# Reading an antibody interface on a YrhB family protein, one substitution at a time

The target is a YrhB family protein from Comamonadaceae: MIDYIEALRIAENYVQHLAEVANDDFQIILEDTKEVEKGWLFFFNTSEFIKSGNQLYALAGNGPFLVRRNADVCQLPSSPDWKEVLDIID
The starting antibody, heavy then light variable domain, each numbered straight along its own chain: VH: QVQLVQSGAEVKKPGASVKVSCRASGYTFTEYLIHWVRQAPGQGLEWMGWSFSYNGKTNYTQKFQGRVTLTTDTSINTAYMELSRLRPDDTAVYYCARLHTIRREDDDDDPWGQGTLVTVSS VL: QSVLTQPPSASGSPGQSVTISCTGTSNDIGGSDDVSWYQHHPGKAPKLMIYEVSKRPSGVPDRFSGSKSGNTASLTVSGLQAEDEADYYCNSPIYPQHRVFGGGTKLTVL

The two are predicted to dock like this:
Amino acid sequence: MIDYIEALRIAENYVQHLAEVANDDFQIILEDTKEVEKGWLFFFNTSEFIKSGNQLYALAGNGPFLVRRNADVCQLPSSPDWKEVLDIID
Amino acid sequence: QVQLVQSGAEVKKPGASVKVSCRASGYTFTEYLIHWVRQAPGQGLEWMGWSFSYNGKTNYTQKFQGRVTLTTDTSINTAYMELSRLRPDDTAVYYCARLHTIRREDDDDDPWGQGTLVTVSS
Amino acid sequence: QSVLTQPPSASGSPGQSVTISCTGTSNDIGGSDDVSWYQHHPGKAPKLMIYEVSKRPSGVPDRFSGSKSGNTASLTVSGLQAEDEADYYCNSPIYPQHRVFGGGTKLTVL
Repeated sequence: MIDYIEALRIAENYVQHLAEVANDDFQIILEDTKEVEKGWLFFFNTSEFIKSGNQLYALAGNGPFLVRRNADVCQLPSSPDWKEVLDIID
Repeated sequence: QVQLVQSGAEVKKPGASVKVSCRASGYTFTEYLIHWVRQAPGQGLEWMGWSFSYNGKTNYTQKFQGRVTLTTDTSINTAYMELSRLRPDDTAVYYCARLHTIRREDDDDDPWGQGTLVTVSS
Repeated sequence: QSVLTQPPSASGSPGQSVTISCTGTSNDIGGSDDVSWYQHHPGKAPKLMIYEVSKRPSGVPDRFSGSKSGNTASLTVSGLQAEDEADYYCNSPIYPQHRVFGGGTKLTVL
């Protein structure tokens, strides 16, 4: 089973891939990271929104993703709330 | 036992810089953010920013952009806060703290350093 | 200037209950599960009393409780004792990546 630093490395790679597909620059919002029973929940947004707070750069529909303790990555939807989604996934 | 031990009090003139150290022990330094918080006389607590020794990333409030530099040295488990172009209203007690960002098992405390008084006066 | 508004003072007699409010916006209190409360006695480092809105660290008496409704968090201190006299600060993440403290409340035990 992986630890937090390994989960963060996986998460950074995943977010980098999302950014490449979107032709944008994304970052993990480190203050929002949560450890849950099933692993680690990571939140992200554009680097510009994180830097400036300017809503024009804020992503819409960018649900968080879960890195499981077995290293599997599970993208969650932006709705419903992640707490509800975690109750119904394995 | 998690401990954060800060460097001693400093007296500075306006325009100078100060660098406060915060030495961590009792936990894996690279797994947690170190936050910096200050309290001016008669004022409340003011969050300044954080540093993450894992990857060297930092974040600061807009108020401190351009004047604050947060660094870490993982070889000695130490975080540093440097504040430049000091003004008399920068007189405050400066704290480092491991504020709760990522909950770990048995991690039900937010350890704080003892505080470092920085006095800025002519 | 603090984004989070607390009353500047609160008071009660020994054995009574006092509630301290902390009001913000949807970008901080309203949107966060990580609201914390710190007790600060002069000359000491702040001490965590409540985390994740309503959870108590080990060693914090159960007469300290926290809650949140909408954009307002509350700290309730029941069974007031003399040692509870201190400054109390709420703290919240502020979206997207900062933190903010409330202005602080000086609690006096009469």
Every structure and every verdict on binding below comes from computational prediction; nothing here has been measured in a laboratory.

## Heavy chain loops CDR-H3 and CDR-H2

What happens when a charged side chain in CDR-H3 becomes an uncharged one, through heavy R104M? In the starting design, the first parent, heavy R104 makes only slight contact with target Y4 and E35. The substitution is predicted to weaken binding by a wide margin, so the parent stays as it is. The modelled complex offers no dependable placement for M104, which leaves no new contacts to read. The old contacts are too slight to explain a predicted loss of this size.

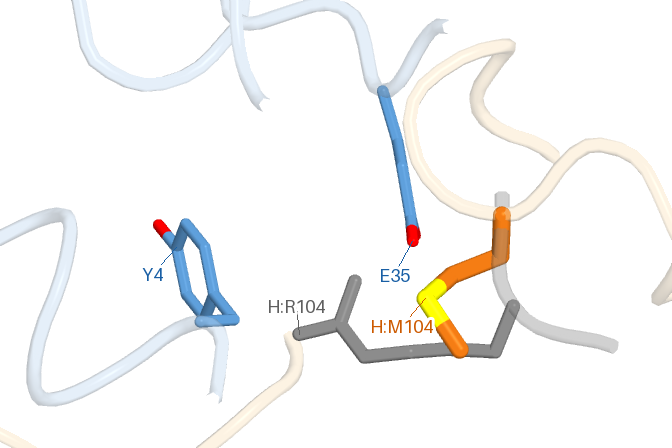
Heavy R104M in close-up, with the old side chain in gray, the new one in orange and target residues Y4 and E35 in blue. Throughout, dashed lines are the polar contacts of just the one model drawn; the discussion ignores those that don't recur across predictions.

How does a greasy side chain compare with a polar one in CDR-H2, at heavy N55L? The parent's N55 hydrogen-bonds to target E12. Leucine is predicted to strengthen binding, and the design carrying it becomes the new parent. L55 now lies against target L8, E12 and L30. Nearby, heavy K57 forms a salt bridge with target E12, heavy T101 hydrogen-bonds to target E31, and heavy I102 reaches target K34. Heavy E31 also no longer sits close to target D3, which carries the same charge. A likely reason is that a nonpolar side chain suits the nonpolar L8 and L30 better than asparagine does.

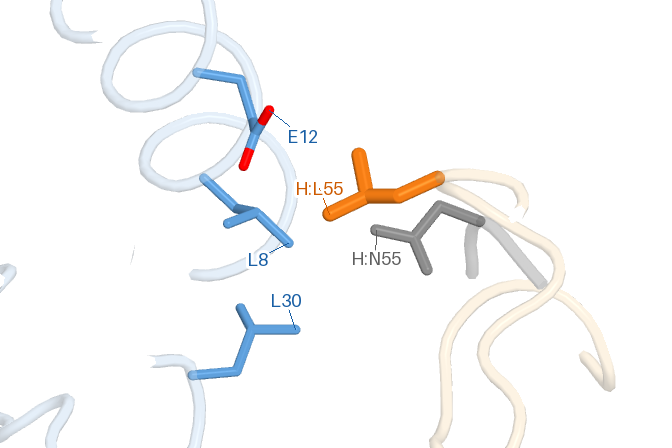
Heavy N55L in close-up, with target residues L8, E12 and L30.

## Light chain loops CDR-L1 and CDR-L3

Does one extra carbon matter if the charge stays the same? Light D33E, in CDR-L1, poses the question: in the parent, D33 forms a salt bridge with target K34. The longer acid is expected to hurt binding, plainly though not drastically, and the parent keeps its aspartate. E33 pairs with target K83 instead of K34. Since one salt bridge simply replaces another, the contacts do not really account for the predicted drop.

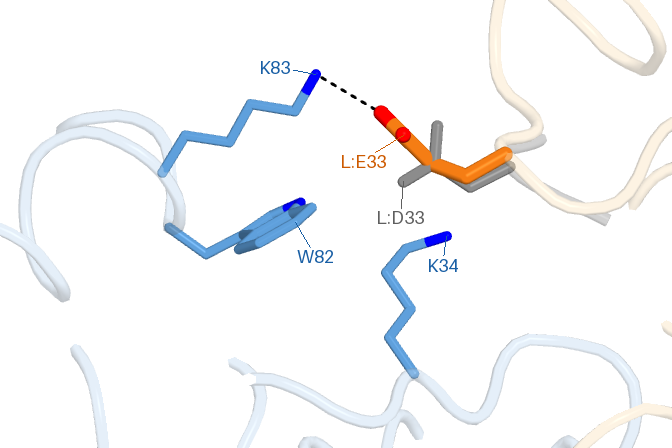
Light D33E in close-up, with target residues K34, W82 and K83.

What does light Q97L do in CDR-L3, where Q97 rests against target I50? It is predicted to weaken binding severely, and the parent is unchanged. No trustworthy position emerges for L97, so its contacts remain unknown. Leucine might look like a natural partner for isoleucine, but the prediction disagrees. Perhaps a polar side chain is needed here, although the parent's recorded contact does not itself show why.

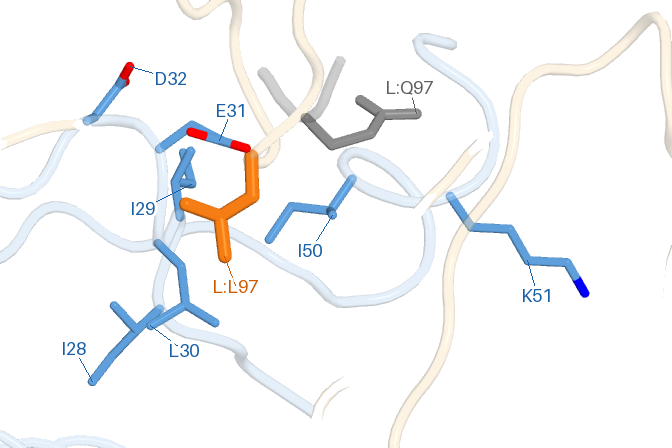
Light Q97L in close-up, the variant laid onto the earlier design's pose, with target residues I28, I29, L30, E31, D32, I50 and K51.

What if two light-chain positions change together, G31V in CDR-L1 and R99K in CDR-L3? G31 has no steady contact with the target, while R99 packs against target E31 and forms a salt bridge with it. The pair is expected to hurt binding badly, so neither substitution is carried forward. Neither new side chain can be placed with confidence. Lysine keeps the positive charge and valine adds bulk where glycine had none, but with both changed at once, the predicted loss cannot be assigned to either.

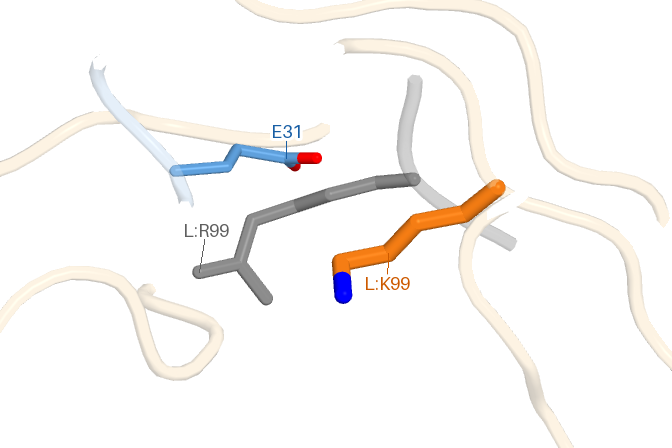
Light R99K in close-up, with target residue E31.

Another pair joins the two chains: heavy L55V with light Q97L. In the parent, L55 packs against target L8, E12 and L30, and Q97 against target I50. Does the combination hold? Binding is predicted to become far weaker, and the parent remains in place. Once more the new side chains have no reliable placement. Light Q97L alone already gives a large predicted loss in this same parent, so this round says little about valine at heavy 55.

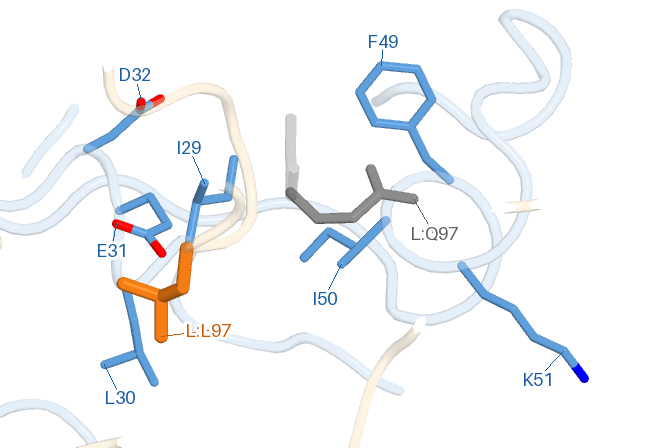
Light Q97L in close-up, the variant laid onto the earlier design's pose, with target residues I29, L30, E31, D32, F49, I50 and K51.

And if light Q97 is replaced by a shorter side chain that is still polar, as in Q97N? The residue being replaced touches target I50. Predicted binding is essentially unchanged, and the parent keeps its glutamine. N97 packs against target I29 and I50, and its side chain hydrogen-bonds to the backbone of target L30 and E31. Heavy Y54 also picks up contact with target R9. Asparagine and glutamine share an amide group, which probably explains why this position accepts either one.

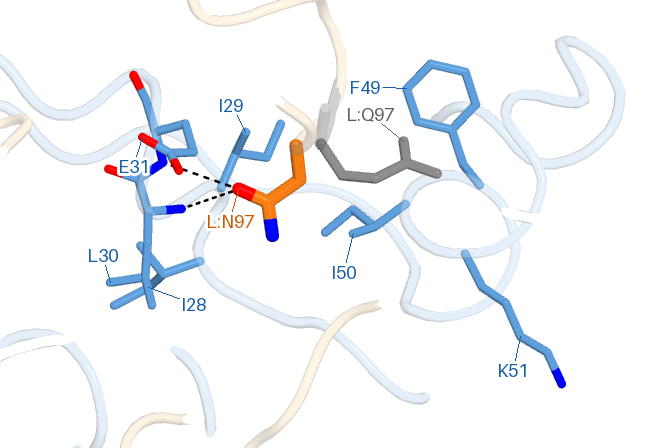
Light Q97N in close-up, with target residues I28, I29, L30, E31, F49, I50 and K51.

## The centre of CDR-H3

What do two neighbouring substitutions, heavy I102L and heavy R103W, do together? I102 packs against target Y4, T33, K34 and E35, while R103 only grazes target E35. The double substitution is predicted to strengthen binding greatly, and it becomes the new parent. L102 packs against target K34 and pairs with E35, backbone to backbone. W103 settles against target Y4, L30 and T33, and its backbone hydrogen-bonds to target W40.

The surroundings shift too. The backbones of heavy E31 and heavy E105 form hydrogen bonds to target Y4 and E35 respectively, and heavy R104 gains one to Y4, while heavy T101 loses its contacts with target E31. A large aromatic side chain beside Y4 and L30 plausibly helps, but this round alone cannot divide the credit between the two substitutions.

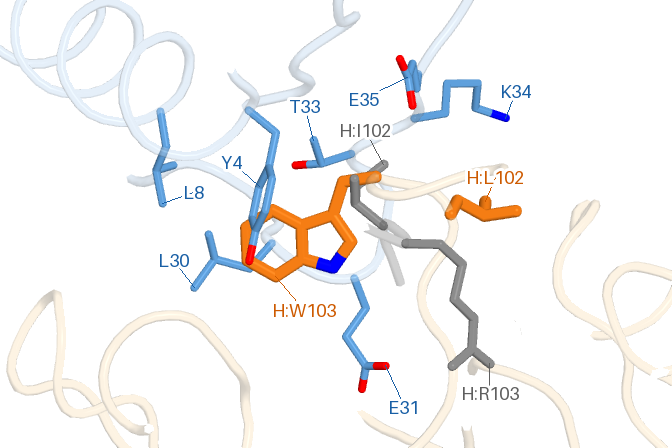
Heavy I102L and R103W in close-up, with target residues Y4, L8, L30, E31, T33, K34 and E35.

## CDR-L3 and CDR-L1 again

Can a positive charge replace a compact nonpolar residue at light P96R? P96, in CDR-L3, packs against target F49 and I50. Arginine is expected to hurt binding severely, so the parent keeps its proline. R96 does find an opposite charge, forming a salt bridge with target D32, but its contacts with F49 and I50 disappear, and light Y95 loses its own contact with F49. The new salt bridge probably does not repay the lost nonpolar contact.

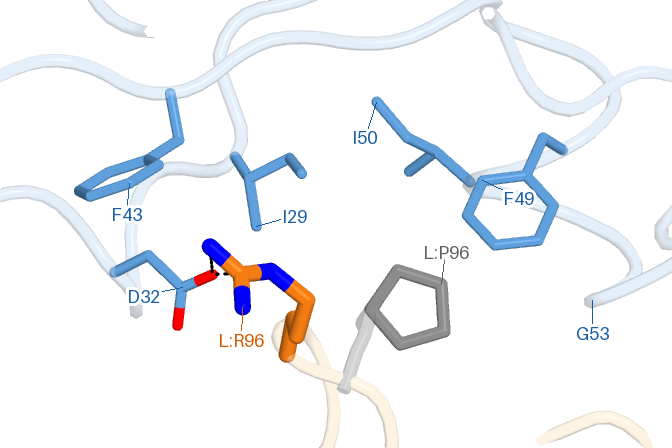
Light P96R in close-up, with target residues I29, D32, F43, F49, I50 and G53.

What becomes of the light chain's charged contacts under D33N and R99N together? D33 forms a salt bridge with target K34, and R99 forms one with target E31. Removing both charges is predicted to weaken binding by a large amount, and the parent stands. Neither asparagine has a dependable placement. The loss of two opposite-charge pairings is a reasonable explanation, though the round cannot show which one matters more.

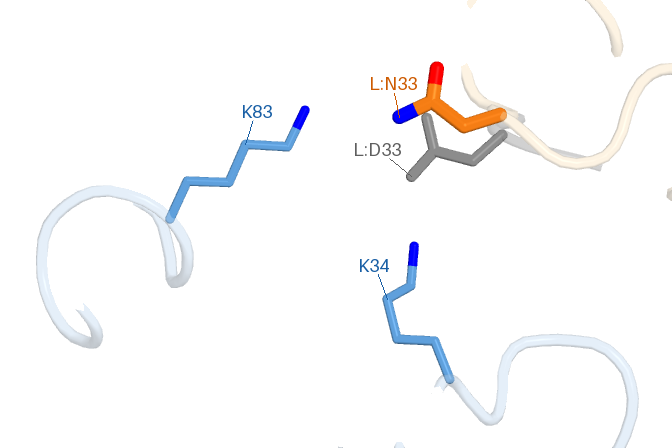
Light D33N in close-up, the variant laid onto the earlier design's pose, with target residues K34 and K83.

## CDR-H3 and its light-chain neighbour

How much depends on the tryptophan itself? Heavy W103K tests that position alone. W103 packs against target Y4, L30 and T33, with a backbone hydrogen bond to W40. Lysine is predicted to weaken binding dramatically, so the parent keeps W103. K103 still touches Y4 and T33 but no longer reaches L30, and the bond to W40 is gone. Heavy E31 and heavy R104 also lose their hydrogen bonds to target Y4. A charged, non-aromatic side chain is likely a poor substitute in these largely nonpolar surroundings.

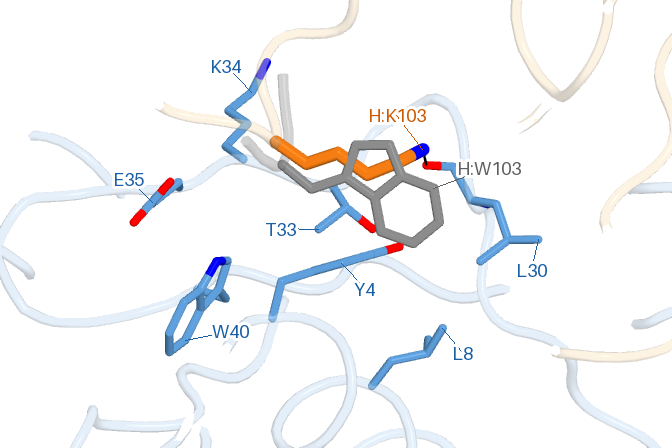
Heavy W103K in close-up, with target residues Y4, L8, L30, T33, K34, E35 and W40.

Next door, does a smaller nonpolar side chain serve as well, in heavy L102V? L102 packs against target K34 and shares a backbone-to-backbone hydrogen bond with E35. The change is expected to hurt binding greatly, and leucine remains in the parent. V102 makes only faint contact with target T33 and E35, and heavy W103 loses its backbone bond to W40. The lost contacts fit the predicted drop: valine is nonpolar too, but it does not hold the same place.

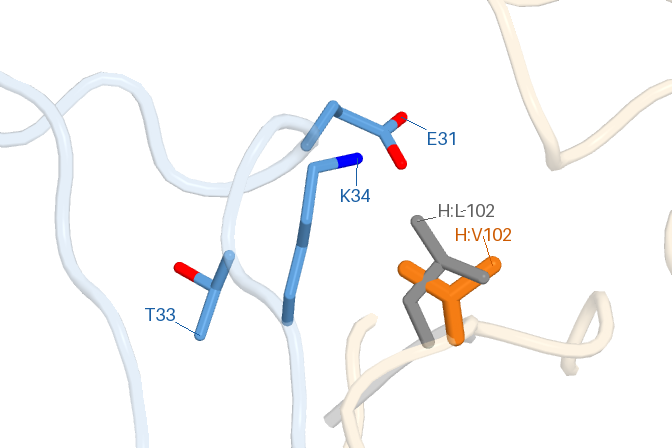
Heavy L102V in close-up, with target residues E31, T33 and K34.

What about isoleucine at that position, combined with a larger aromatic in CDR-L3: heavy L102I with light Y95W? L102 has the contacts just described, and Y95 packs against target I29 and F49. Together the two are predicted to weaken binding heavily, leaving the parent as it was. I102 scarcely meets target E31 and T33, whereas W95 keeps both I29 and F49. Elsewhere, heavy E31 loses its backbone bond to target Y4, heavy W50 its hydrogen bond to target E31, and heavy W103 its contact with L30. Most of the visible damage lies on the heavy chain, but the pairing prevents a firm assignment.

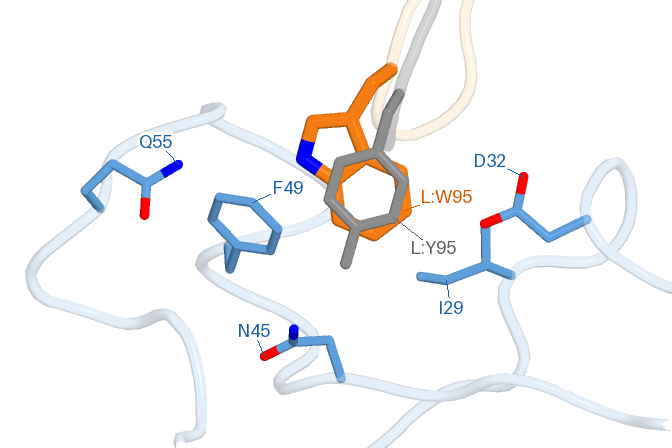
Light Y95W in close-up, with target residues I29, D32, N45, F49 and Q55.

Would an aromatic ring suit heavy 104, as in R104F? In the current parent, R104 packs against target Y4 and hydrogen-bonds to it. Phenylalanine is predicted to strengthen binding, a clear gain rather than a huge one, and this design becomes the parent. F104 still packs against Y4, without the hydrogen bond, and light D33 no longer pairs with target K34. Aromatic contact with Y4 may outweigh what is lost. Methionine, which fared badly here in an earlier parent, is nonpolar but has no ring.

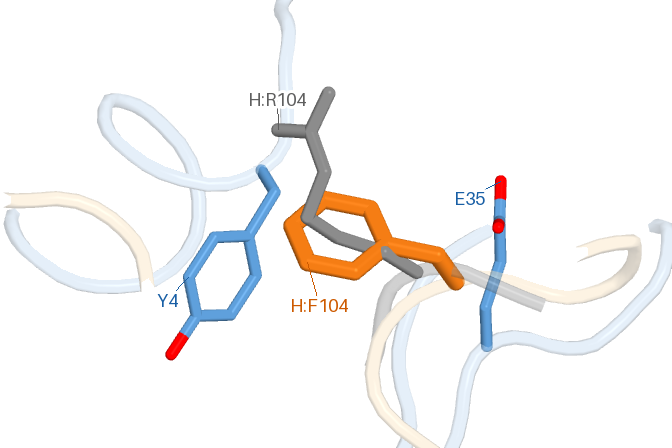
Heavy R104F in close-up, with target residues Y4 and E35.

## The edges of the light chain

Does light D33E behave the same way in this new setting? D33 now forms its salt bridge with target K83. This time the substitution is expected to make no real difference, and the parent retains D33. E33 keeps the bridge to K83 and adds contact with target W82. The preserved negative charge probably explains the tolerance, although the same swap looked harmful in the earlier parent.

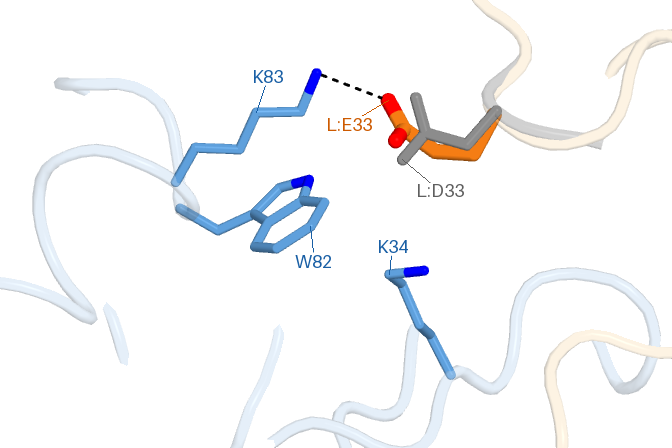
Light D33E in close-up, with target residues K34, W82 and K83.

Finally in CDR-L3, what does light H98T change? H98 makes only marginal contact with target E31. Predicted binding stays level, and the parent is kept. T98 touches E31 just as lightly, so there is probably little at this position to gain or lose.

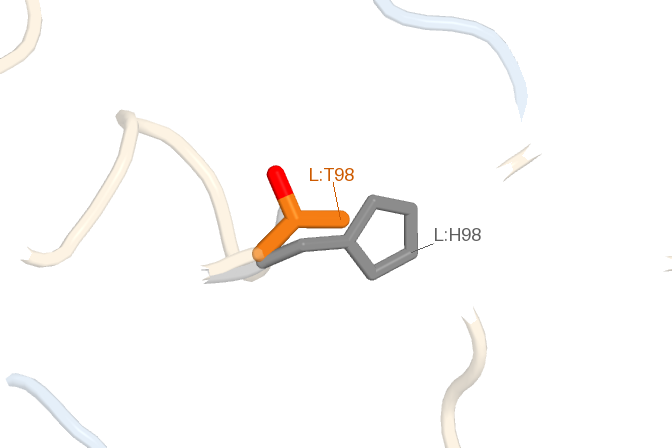
Light H98T in close-up, with no target residue near enough to be drawn.

## The final design

The best design is the parent that came out of heavy R104F. It differs from the start by four heavy-chain substitutions, N55L, I102L, R103W and R104F, and is predicted to bind far more strongly than the starting antibody.

The final sequence, heavy then light: VH: QVQLVQSGAEVKKPGASVKVSCRASGYTFTEYLIHWVRQAPGQGLEWMGWSFSYLGKTNYTQKFQGRVTLTTDTSINTAYMELSRLRPDDTAVYYCARLHTLWFEDDDDDPWGQGTLVTVSS VL: QSVLTQPPSASGSPGQSVTISCTGTSNDIGGSDDVSWYQHHPGKAPKLMIYEVSKRPSGVPDRFSGSKSGNTASLTVSGLQAEDEADYYCNSPIYPQHRVFGGGTKLTVL

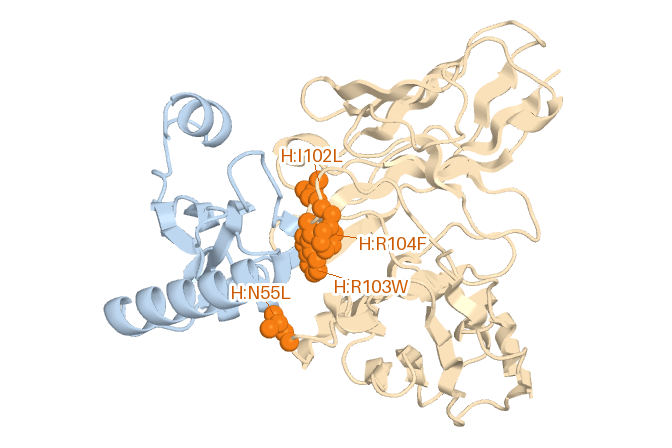
The whole final complex, with the target in pale blue, the binder in pale orange and the side chains that differ from the start as orange spheres.

## What this target wants from a binder

The predictions favor a heavy chain that brings nonpolar and aromatic side chains to target Y4, L8 and L30. Leucine at heavy 55 is preferred to asparagine. At heavy 103 tryptophan is strongly preferred to lysine, and at heavy 104 phenylalanine is preferred to arginine. Heavy 102 favors leucine over valine; isoleucine also looks poor beside W103, but it was tried there only with a second change. Heavy W50, F52 and Y54 add contacts to the same region, though no round varies them.

On the light chain, P96 sits against target F49 and I50, and the predictions argue against arginine there. Position 97 favors a polar amide, glutamine or asparagine, over leucine. Y95 touches I29 and F49, but its replacement was never tested alone. Light 33 appears to want a negative charge facing K34 or K83, with aspartate the safer choice, while R99 offers a positive charge to target E31. The evidence for both charges is softer, because each was removed only together with the other.

What to avoid, then, is a charge in place of W103 or P96, and the assumption that any nonpolar side chain will do: leucine fails at light 97, valine at heavy 102, and methionine at heavy 104 in the starting design. All of this remains a set of predictions, awaiting a test at the bench.